# Shaping a nanobody against a DUF86 protein

The target is a DUF86 domain-containing protein from Gammaproteobacteria, possibly one domain of a longer chain.

Target sequence: MLTLNLTRAVQLCVDTGAHLVTATLFPPPDTMGQTFDILMEAGIIHADLAGRMKKAVGFRNLAIHNGDAINWSIVYAIAQHHLTDFEDFAKAVVALL

Starting nanobody: QVQLQESGGGLVQAGGSLRLSCAASGRTDSIIVMGWFRQAPGTEREFVAAISIRGGSAYYADSVKGRFTISIDKAKNTVYLQMNSLKPEDTAVYYCAATVLTDNGRLVKYWGQGTQVTVSS

The predicted pose of the binder on its target:
């Protein structure tokens, strides 16, 4: 349940960010992390938030590495350190939607 | 309340060069991105290049990488597209575009009227 909800939260942020990228004239991003770099370059989010979101995506990818096994210690770390990052991202972009 | 004026289009032989300009006027201090799109007859408008005003980072379509360079003169609110090694498939109407982030937190796009680029064999 935690892993599913966290994956959904990351995916929603990435999907929302990709939508905003198309609104900025930039090309569709090739990676989840690139989405946040583009939003930072456009001035939509601050560099600190972009960095935090990229780390959250990176940890999410590590947590589901190998496709067959979930690293629960990484899932727990994401839940402890990055939940507010998803909220901060939503706050930063909700007015733009 | 942004107006975009393109210039520099025309006819050029394959292998040649053109430089497009797009001057922005009006409430230009809210522009966050400027870029170029193109549309050939019977096709959809396609992305060519864009540049962030704040950071200066440039992004290009794969079809033009290494041949086209986007740049900006912030003092003039003008974006340029240097097009080198032109090919017949680059023939299109080129549209300047700008994205504005309004004080109300909205993203609004503005488009120029387009300038014709024709590359002959």
């Amino acid at each position: 349940m935690l892993t599913l909800n966290l994956t959904r939260a990351v995916q929603l942020c990435v999907d929302t960010g990709a939508h905003l990228v198309t609104a900025t004239l930039f090309p569709p991003p090739d990676t989840m992390g690139q989405t946040f770099d583009i939003l930072m370059e456009a001035g939509i989010i601050h560099a600190d938030l972009a960095g935090r979101m990229k780390k959250a995506v990176g940890f999410r990818n590590l947590a589901i590495h190998n496709g067959d096994a979930i690293n629960w210690s990484i899932v727990y770390a994401i839940a402890q350190h990055h939940l507010t990052d998803f909220e901060d991202f939503a706050k930063a972009v909700v007015a733009l939607l | 309340q942004v107006q975009l004026q393109e210039s520099g289009g025309g006819l050029v032989q394959a292998g040649g060069s053109l430089r497009l300009s797009c001057a922005a006027s009006g409430r230009t201090d809210s522009i966050i991105v400027m870029g170029w799109f193109r549309q050939a007859p019977g096709t959809e408008r396609e992305f060519v290049a864009a540049i962030s005003i704040r950071g200066g980072s440039a992004y290009y379509a794969d079809s033009v990488k290494g041949r086209f360079t986007i740049s900006i003169d912030k003092a003039k609110n003008t974006v340029y597209l240097q097009m080198n090694s032109l090919k017949p498939e680059d023939t299109a109407v080129y549209y300047c575009a700008a994205t504005v982030l309004t004080d109300n937190g909205r993203l609004v796009k503005y488009w120029g009227q387009g300038t014709q680029v024709t590359v002959s064999s």

The site includes a target loop, T24 to P27, helix residues such as A23, M40, E41, A42 and L96, and the loop residues G43 and I44. Every structure and binding outcome here is computed from modeled complexes, not measured.

Numbering runs sequentially along each chain, without an antibody scheme. Residues below belong to the nanobody unless marked as the target's. Each mutant is built from and compared with the reference, the best design so far.

## CDR3 and CDR2 across the site

T99 rests on target T24 and L25, while K109 contacts target A23 and L25 and hydrogen-bonds to the target's T22 backbone. Does T to R at position 99, with K to I at 109, improve, impair or maintain binding?

Prediction: Likely impairs. No reliable binding pose emerges. Arginine may crowd the target loop, and isoleucine cannot make lysine's side-chain hydrogen bond.

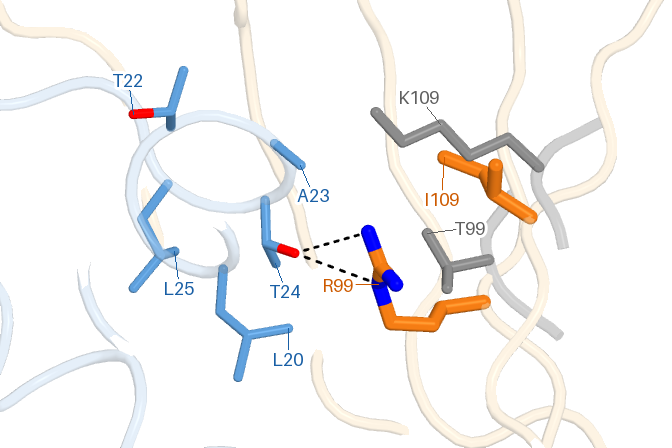
T to R at 99 and K to I at 109 beside target T22 to L25, with old side chains gray, new ones orange and target residues blue. The close-ups each come from a single predicted structure, whose polar contacts are dashed; the text counts only contacts that most of the models share.

G55 grazes target E41, and G105 grazes target A95 and L96. Does G to R at position 55, with G to L at 105, hurt or help?

Prediction: Hurts. The nanobody's placement becomes uncertain. Either new side chain might fit poorly, but the contacts cannot say which.

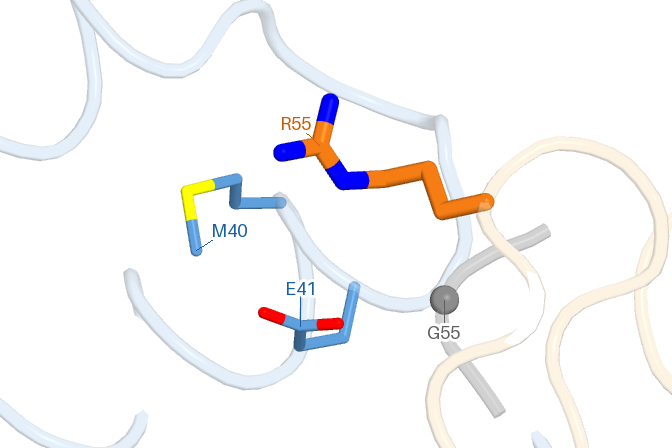
G to R at 55 near target M40 and E41.

I32 lightly touches target A42 and I44, as G55 does target E41. Would a mutant with I to L at position 32 and G to Y at 55 beat the reference?

Prediction: Most likely, yes, and it becomes the reference. L32 keeps the same faint contacts, while Y55 lies against target M40 and E41. The ring probably helps by covering methionine and the carbon stem of glutamate, though neither change is tested alone.

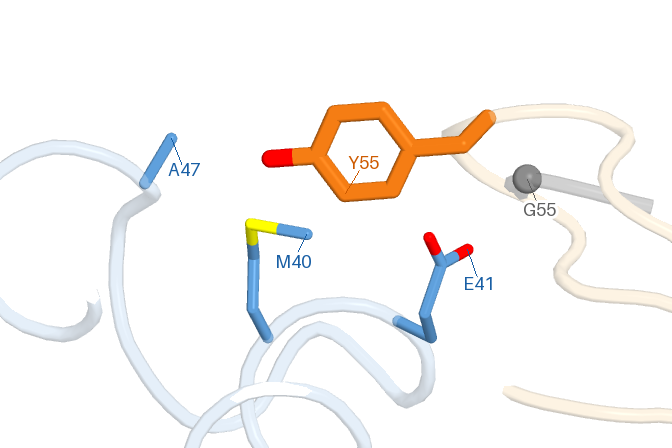
G to Y at 55 with target M40, E41 and A47.

## Around target E41 and F26

S52 contacts target E41 and hydrogen-bonds to its backbone, Y55 covers target M40 and E41, and R106 has no lasting contact. Do S to D at position 52, Y to A at 55 and R to K at 106 improve, impair or maintain binding?

Prediction: Likely impairs, severely. No dependable complex results. Aspartate may repel target E41, and alanine gives up the ring's broad surface.

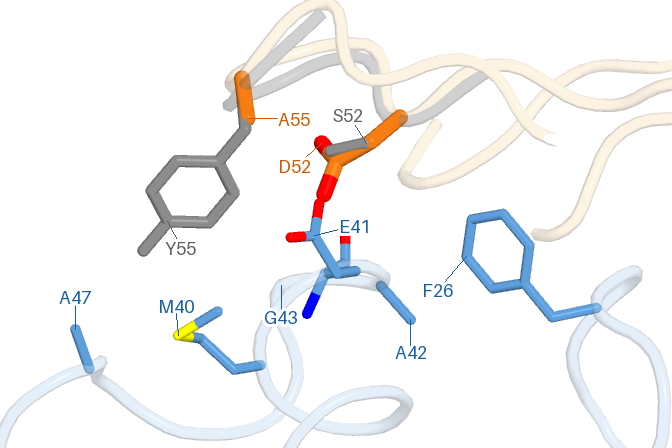
S to D at 52 and Y to A at 55, overlaid on the reference pose near target M40 and E41.

A50 sits against target L25 and F26, R54 brushes target H46, and Y55 meets target M40 and E41. Do A to K at position 50, R to I at 54 and Y to I at 55 hurt or help?

Prediction: Hurts badly. The pose is unresolved. Lysine may force a long, charged chain into a tight hydrophobic spot, and isoleucine may replace the flat ring poorly.

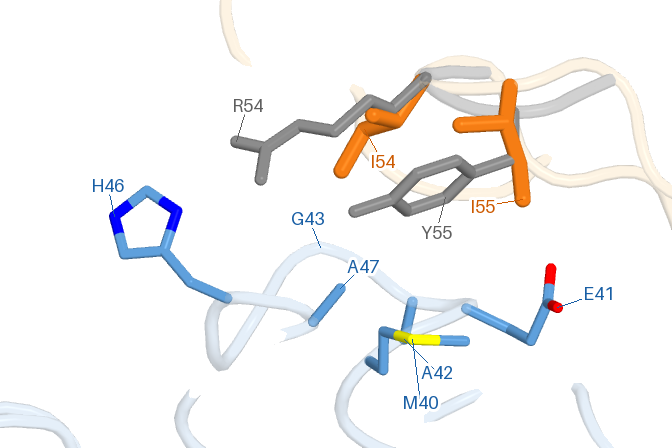
R to I at 54 and Y to I at 55, overlaid on the reference pose near target M40, E41 and H46.

A50 adjoins target L25 and F26, and S57 hydrogen-bonds to target E41. Would A to W at position 50, with S to Y at 57, outdo the reference?

Prediction: Probably not; it would fall far short. No convincing pose appears. Tryptophan suits a hydrophobic patch chemically, but two large rings plausibly exceed the available room.

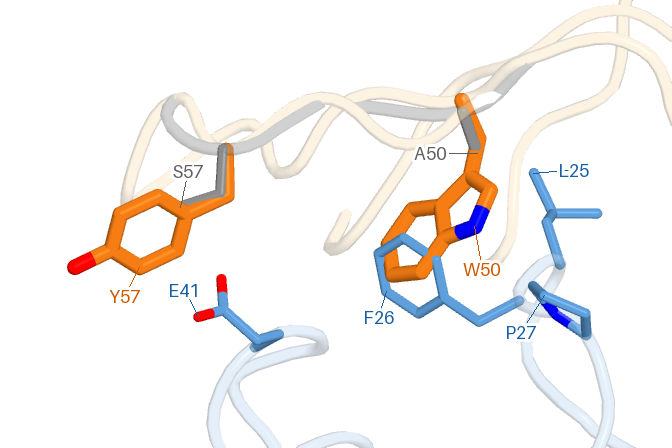
A to W at 50 and S to Y at 57, overlaid on the reference pose near target L25, F26 and E41.

A98 skims target L25, and L107 leans on target A23 and L96. Does A to R at position 98, with L to D at 107, improve, impair or maintain binding?

Prediction: Likely impairs, greatly. New contacts cannot be assigned with confidence. Arginine may be too large for its place, and aspartate may be poorly solvated beside nonpolar residues.

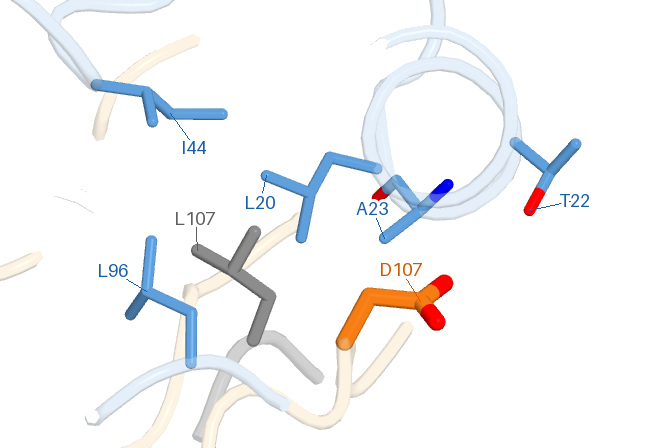
L to D at 107, overlaid on the reference pose near target A23 and L96.

S52 and S57 both hydrogen-bond to target E41, and L101 just reaches target L96. Do S to D at position 52, S to A at 57 and L to Y at 101 hurt or help?

Prediction: Hurts, by a wide margin. The binding arrangement is uncertain. Both mutants carrying D52 fare badly, consistent with repulsion from target E41, although each includes other changes.

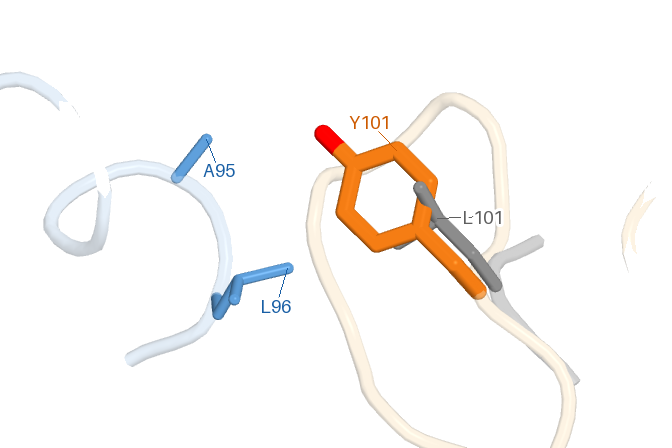
L to Y at 101, overlaid on the reference pose near target A95 and L96.

S52 bonds to the target's E41 backbone, and R54 lies at the edge of target H46. Would S to G at position 52, with R to L at 54, beat the reference?

Prediction: Most likely, yes, and both changes carry forward. G52 only grazes target F26 and E41, and L54 grazes target G43. Y59 now hydrogen-bonds to target E41 in place of S57. Removing a side chain may let CDR2 settle differently, but the two changes cannot be separated.

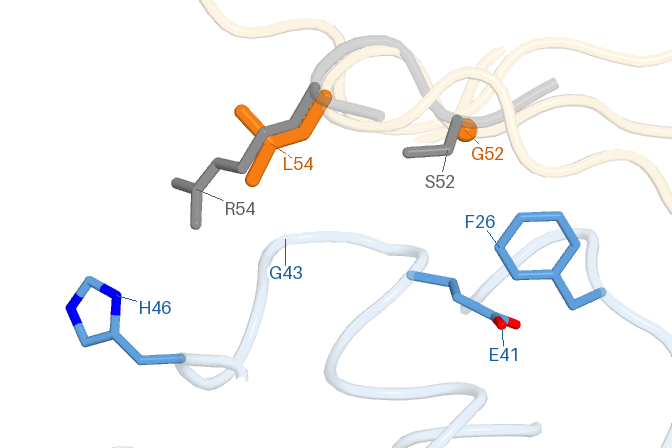
S to G at 52 and R to L at 54 with target F26, E41, G43 and H46.

## Target L25 and the surrounding rim

A97 presses on target L25, which A98 touches only faintly. Does A to L at position 97, with A to M at 98, improve, impair or maintain binding?

Prediction: Likely impairs. The new residues make similar contacts, but F37 loses its hold on target L25. The added bulk may push that leucine away from the framework.

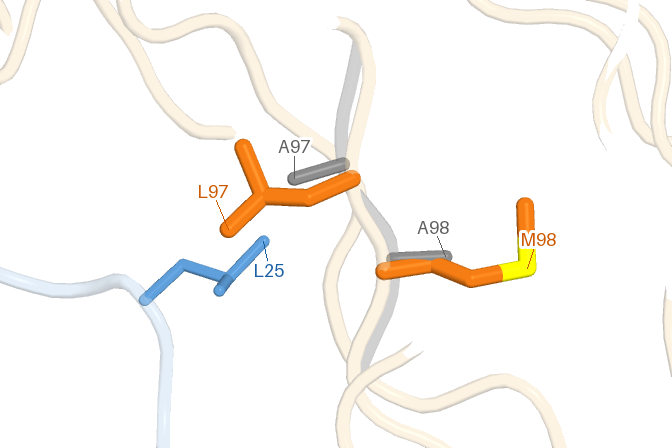
A to L at 97 and A to M at 98 beside target L25.

A98 borders target L25, and L107 now rests on target A23. Does A to V at position 98, with L to V at 107, hurt or help?

Prediction: Hurts substantially. V98 still skims target L25, and V107 meets target A23 and L96, so the contacts do not explain the drop. All three replacements of A98 accompany losses, suggesting that it needs to stay small.

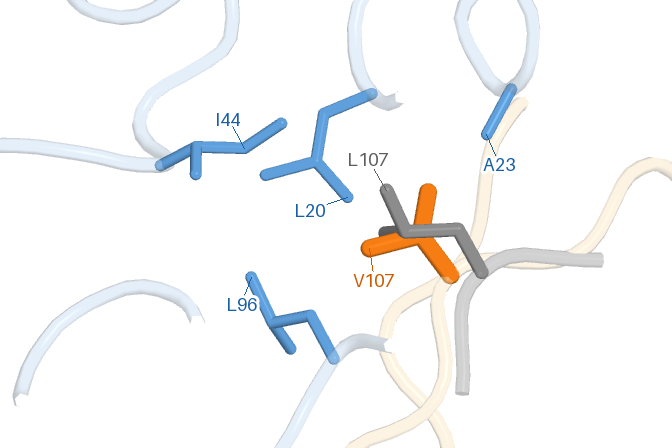
L to V at 107 with target L20, A23, I44 and L96.

L54 brushes target G43, and S57 lies against target E41. Would L to G at position 54, with S to A at 57, surpass the reference?

Prediction: Probably not; they would be about even, so the reference stays. G54 has no lasting contact, while A57 still meets target E41. Neither the leucine nor the serine hydroxyl seems essential here.

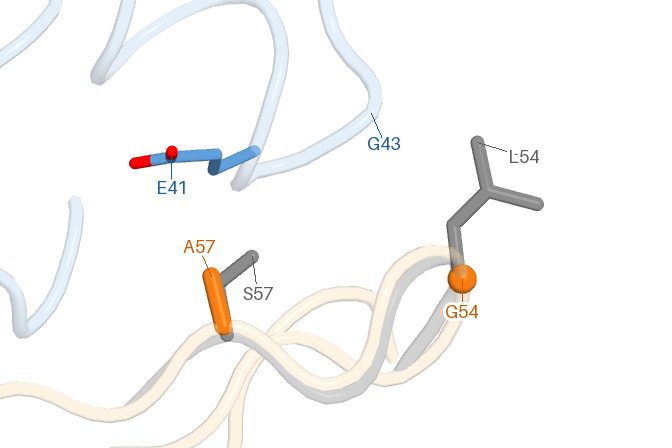
L to G at 54 and S to A at 57 near target E41 and G43.

G35 scarcely reaches target L25, and L107 contacts target A23. Does G to A at position 35, with L to R at 107, improve, impair or maintain binding?

Prediction: Likely maintains, and neither change is kept. A35 meets target L25, R107 hydrogen-bonds to the target's G43 backbone, and Y55 reaches target A47. S57 regains hydrogen bonding to target E41, but Y59 leaves that residue and T99 leaves target T24. Gains and losses plausibly cancel.

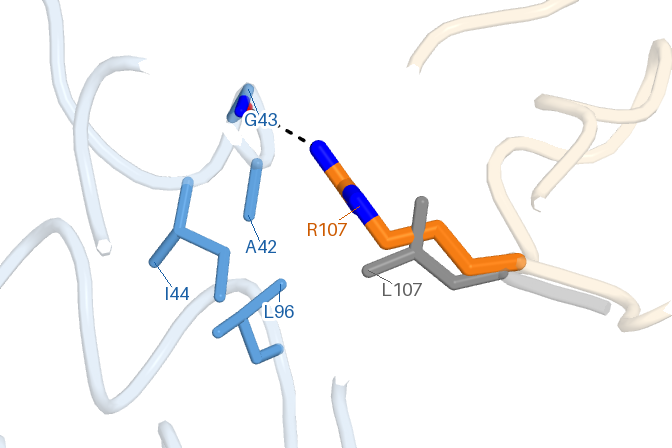
L to R at 107 near target G43 and I44, with the reference overlaid on the mutant's pose.

L32 grazes target A42 and I44, and L101 grazes target L96. Does L to D at position 32, with L to I at 101, hurt or help?

Prediction: Neither, so the reference stands. D32 skims target E41 to G43, and I101 settles on target G43 and I44. Again S57 replaces Y59 in bonding to target E41 and T99 leaves target T24, apparently another even trade.

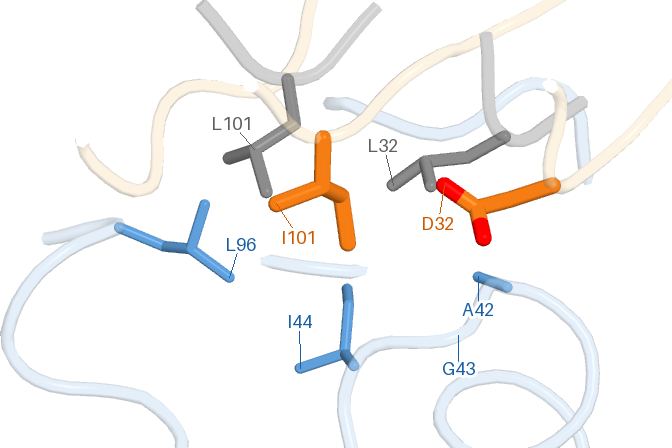
L to D at 32 and L to I at 101 with target A42, G43, I44 and L96.

V33 contacts target L25, F26 and A42, while K109 contacts target A23 and L25 and bonds to the target's T22 backbone. Would V to I at position 33, with K to N at 109, beat the reference?

Prediction: Probably not; it would fall short. I33 adds target T24, but N109 retains only target L25. L107 reaches target L20, and the hydrogen bond to target E41 passes from Y59 to S57. The larger I33 might shift the fit, leaving N109 without a backbone partner.

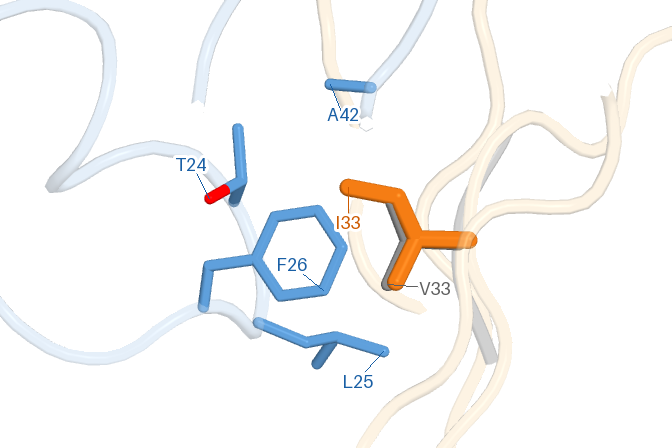
V to I at 33 with target T24, L25, F26 and A42.

## CDR2 and the flank of CDR3

A50 abuts target L25 and F26, I51 skims target F26, and L107 contacts target A23. Do A to Q at position 50, I to Y at 51 and L to F at 107 improve, impair or maintain binding?

Prediction: Likely impairs, sharply. No trustworthy pose is found. Charged, aromatic and polar replacements of A50 all accompany large losses, which points to size, though none is tested alone.

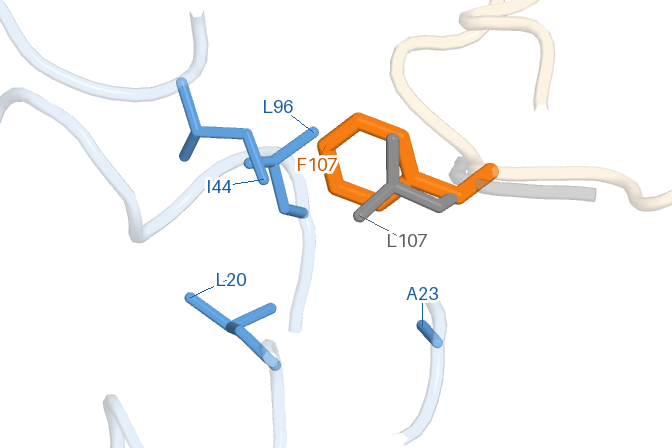
L to F at 107, overlaid on the reference pose near target L20, A23, I44 and L96.

A58 and D103 make no consistent contact, whereas K109 touches target A23 and L25 and bonds to the target's T22 backbone. Do A to I at position 58, D to E at 103 and K to N at 109 hurt or help?

Prediction: Helps, and all three enter the reference. I58 and E103 still lack steady contacts. N109 touches target L25 and hydrogen-bonds to the target's A23 backbone, and W111 joins the packing around target L25. The shorter amide may allow a closer fit. However, N109 accompanies a loss when paired with I33, so context or the other changes must matter.

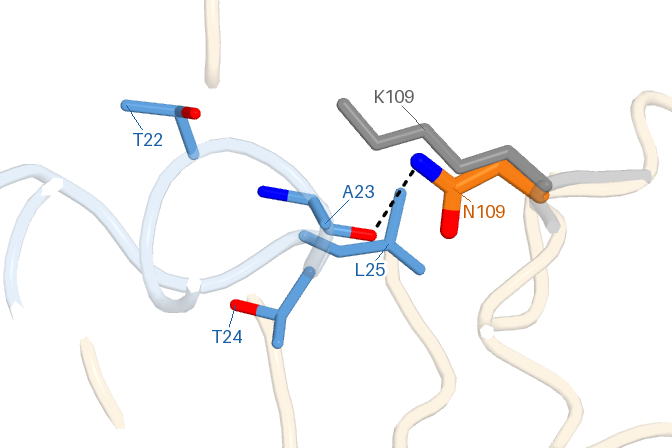
K to N at 109 beside target T22 to L25.

S57 rests on target E41, and N104 has no regular partner. Would S to A at position 57, with N to S at 104, beat the reference?

Prediction: Probably not; they would roughly tie, and the reference stays. A57 preserves the contact and S104 gains none, again suggesting that the hydroxyl at 57 is dispensable.

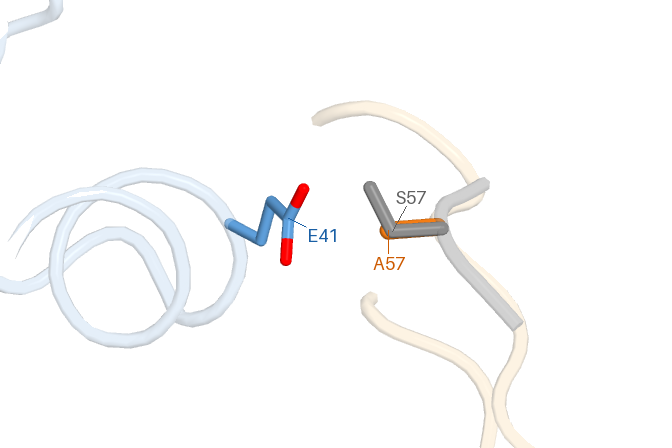
S to A at 57 beside target E41.

I53 and G56 lack persistent contacts, while S57 touches target E41. Do I to V at position 53, G to D at 56 and S to A at 57 improve, impair or maintain binding?

Prediction: Likely maintains, and none is kept. A57 still meets target E41. V53 and D56 are probably tolerated because neither engages the target steadily.

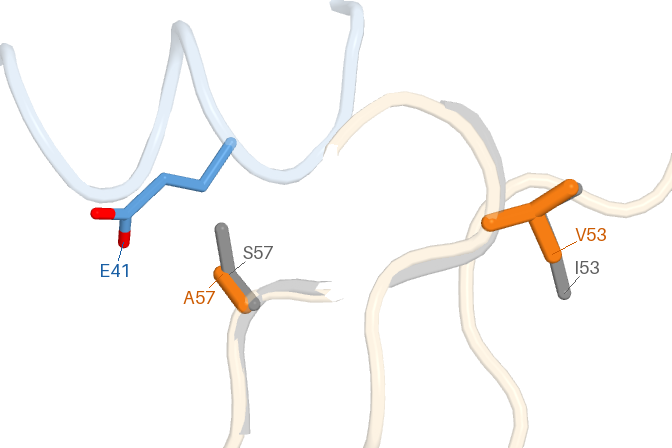
I to V at 53 and S to A at 57 with target E41.

## The interface as a whole

The best design carries L32, G52, L54, Y55, I58, E103 and N109. It is predicted to bind far better than the starting nanobody, with moderate confidence in the modeled interface.

Final nanobody: QVQLQESGGGLVQAGGSLRLSCAASGRTDSILVMGWFRQAPGTEREFVAAIGILYGSIYYADSVKGRFTISIDKAKNTVYLQMNSLKPEDTAVYYCAATVLTENGRLVNYWGQGTQVTVSS

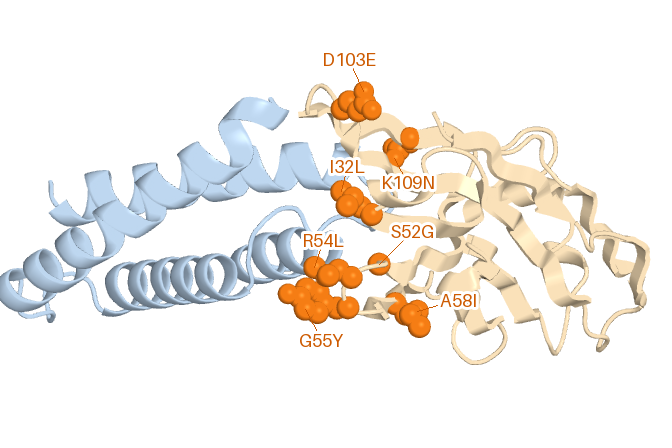
The final complex, with the target pale blue, the nanobody pale orange and side chains that differ from the start as orange spheres.

The predictions favor a close, largely hydrophobic fit around the target loop. V33, F37, A50, A97 and W111 surround target L25; V33, A50 and Y59 meet target F26; and the rings of F47 and Y59 cover target P27. The short polar residues T99 and N109 add hydrogen bonds to the target backbone at L25 and A23, respectively.

At target M40 and E41, the favored arrangement has aromatic Y55, tiny G52, serine or alanine at 57, and a hydrogen bond to target E41 from Y59 or S57. L107 covers target A23, though arginine there can find another partner.

The predictions argue against enlarging A50, A97 or A98, placing an acid at 52, or removing the ring at 55. Because every mutant combines changes, these preferences are inferences. Together they favor keeping the residues beneath the target loop small and adding surface at the rim, where there is room.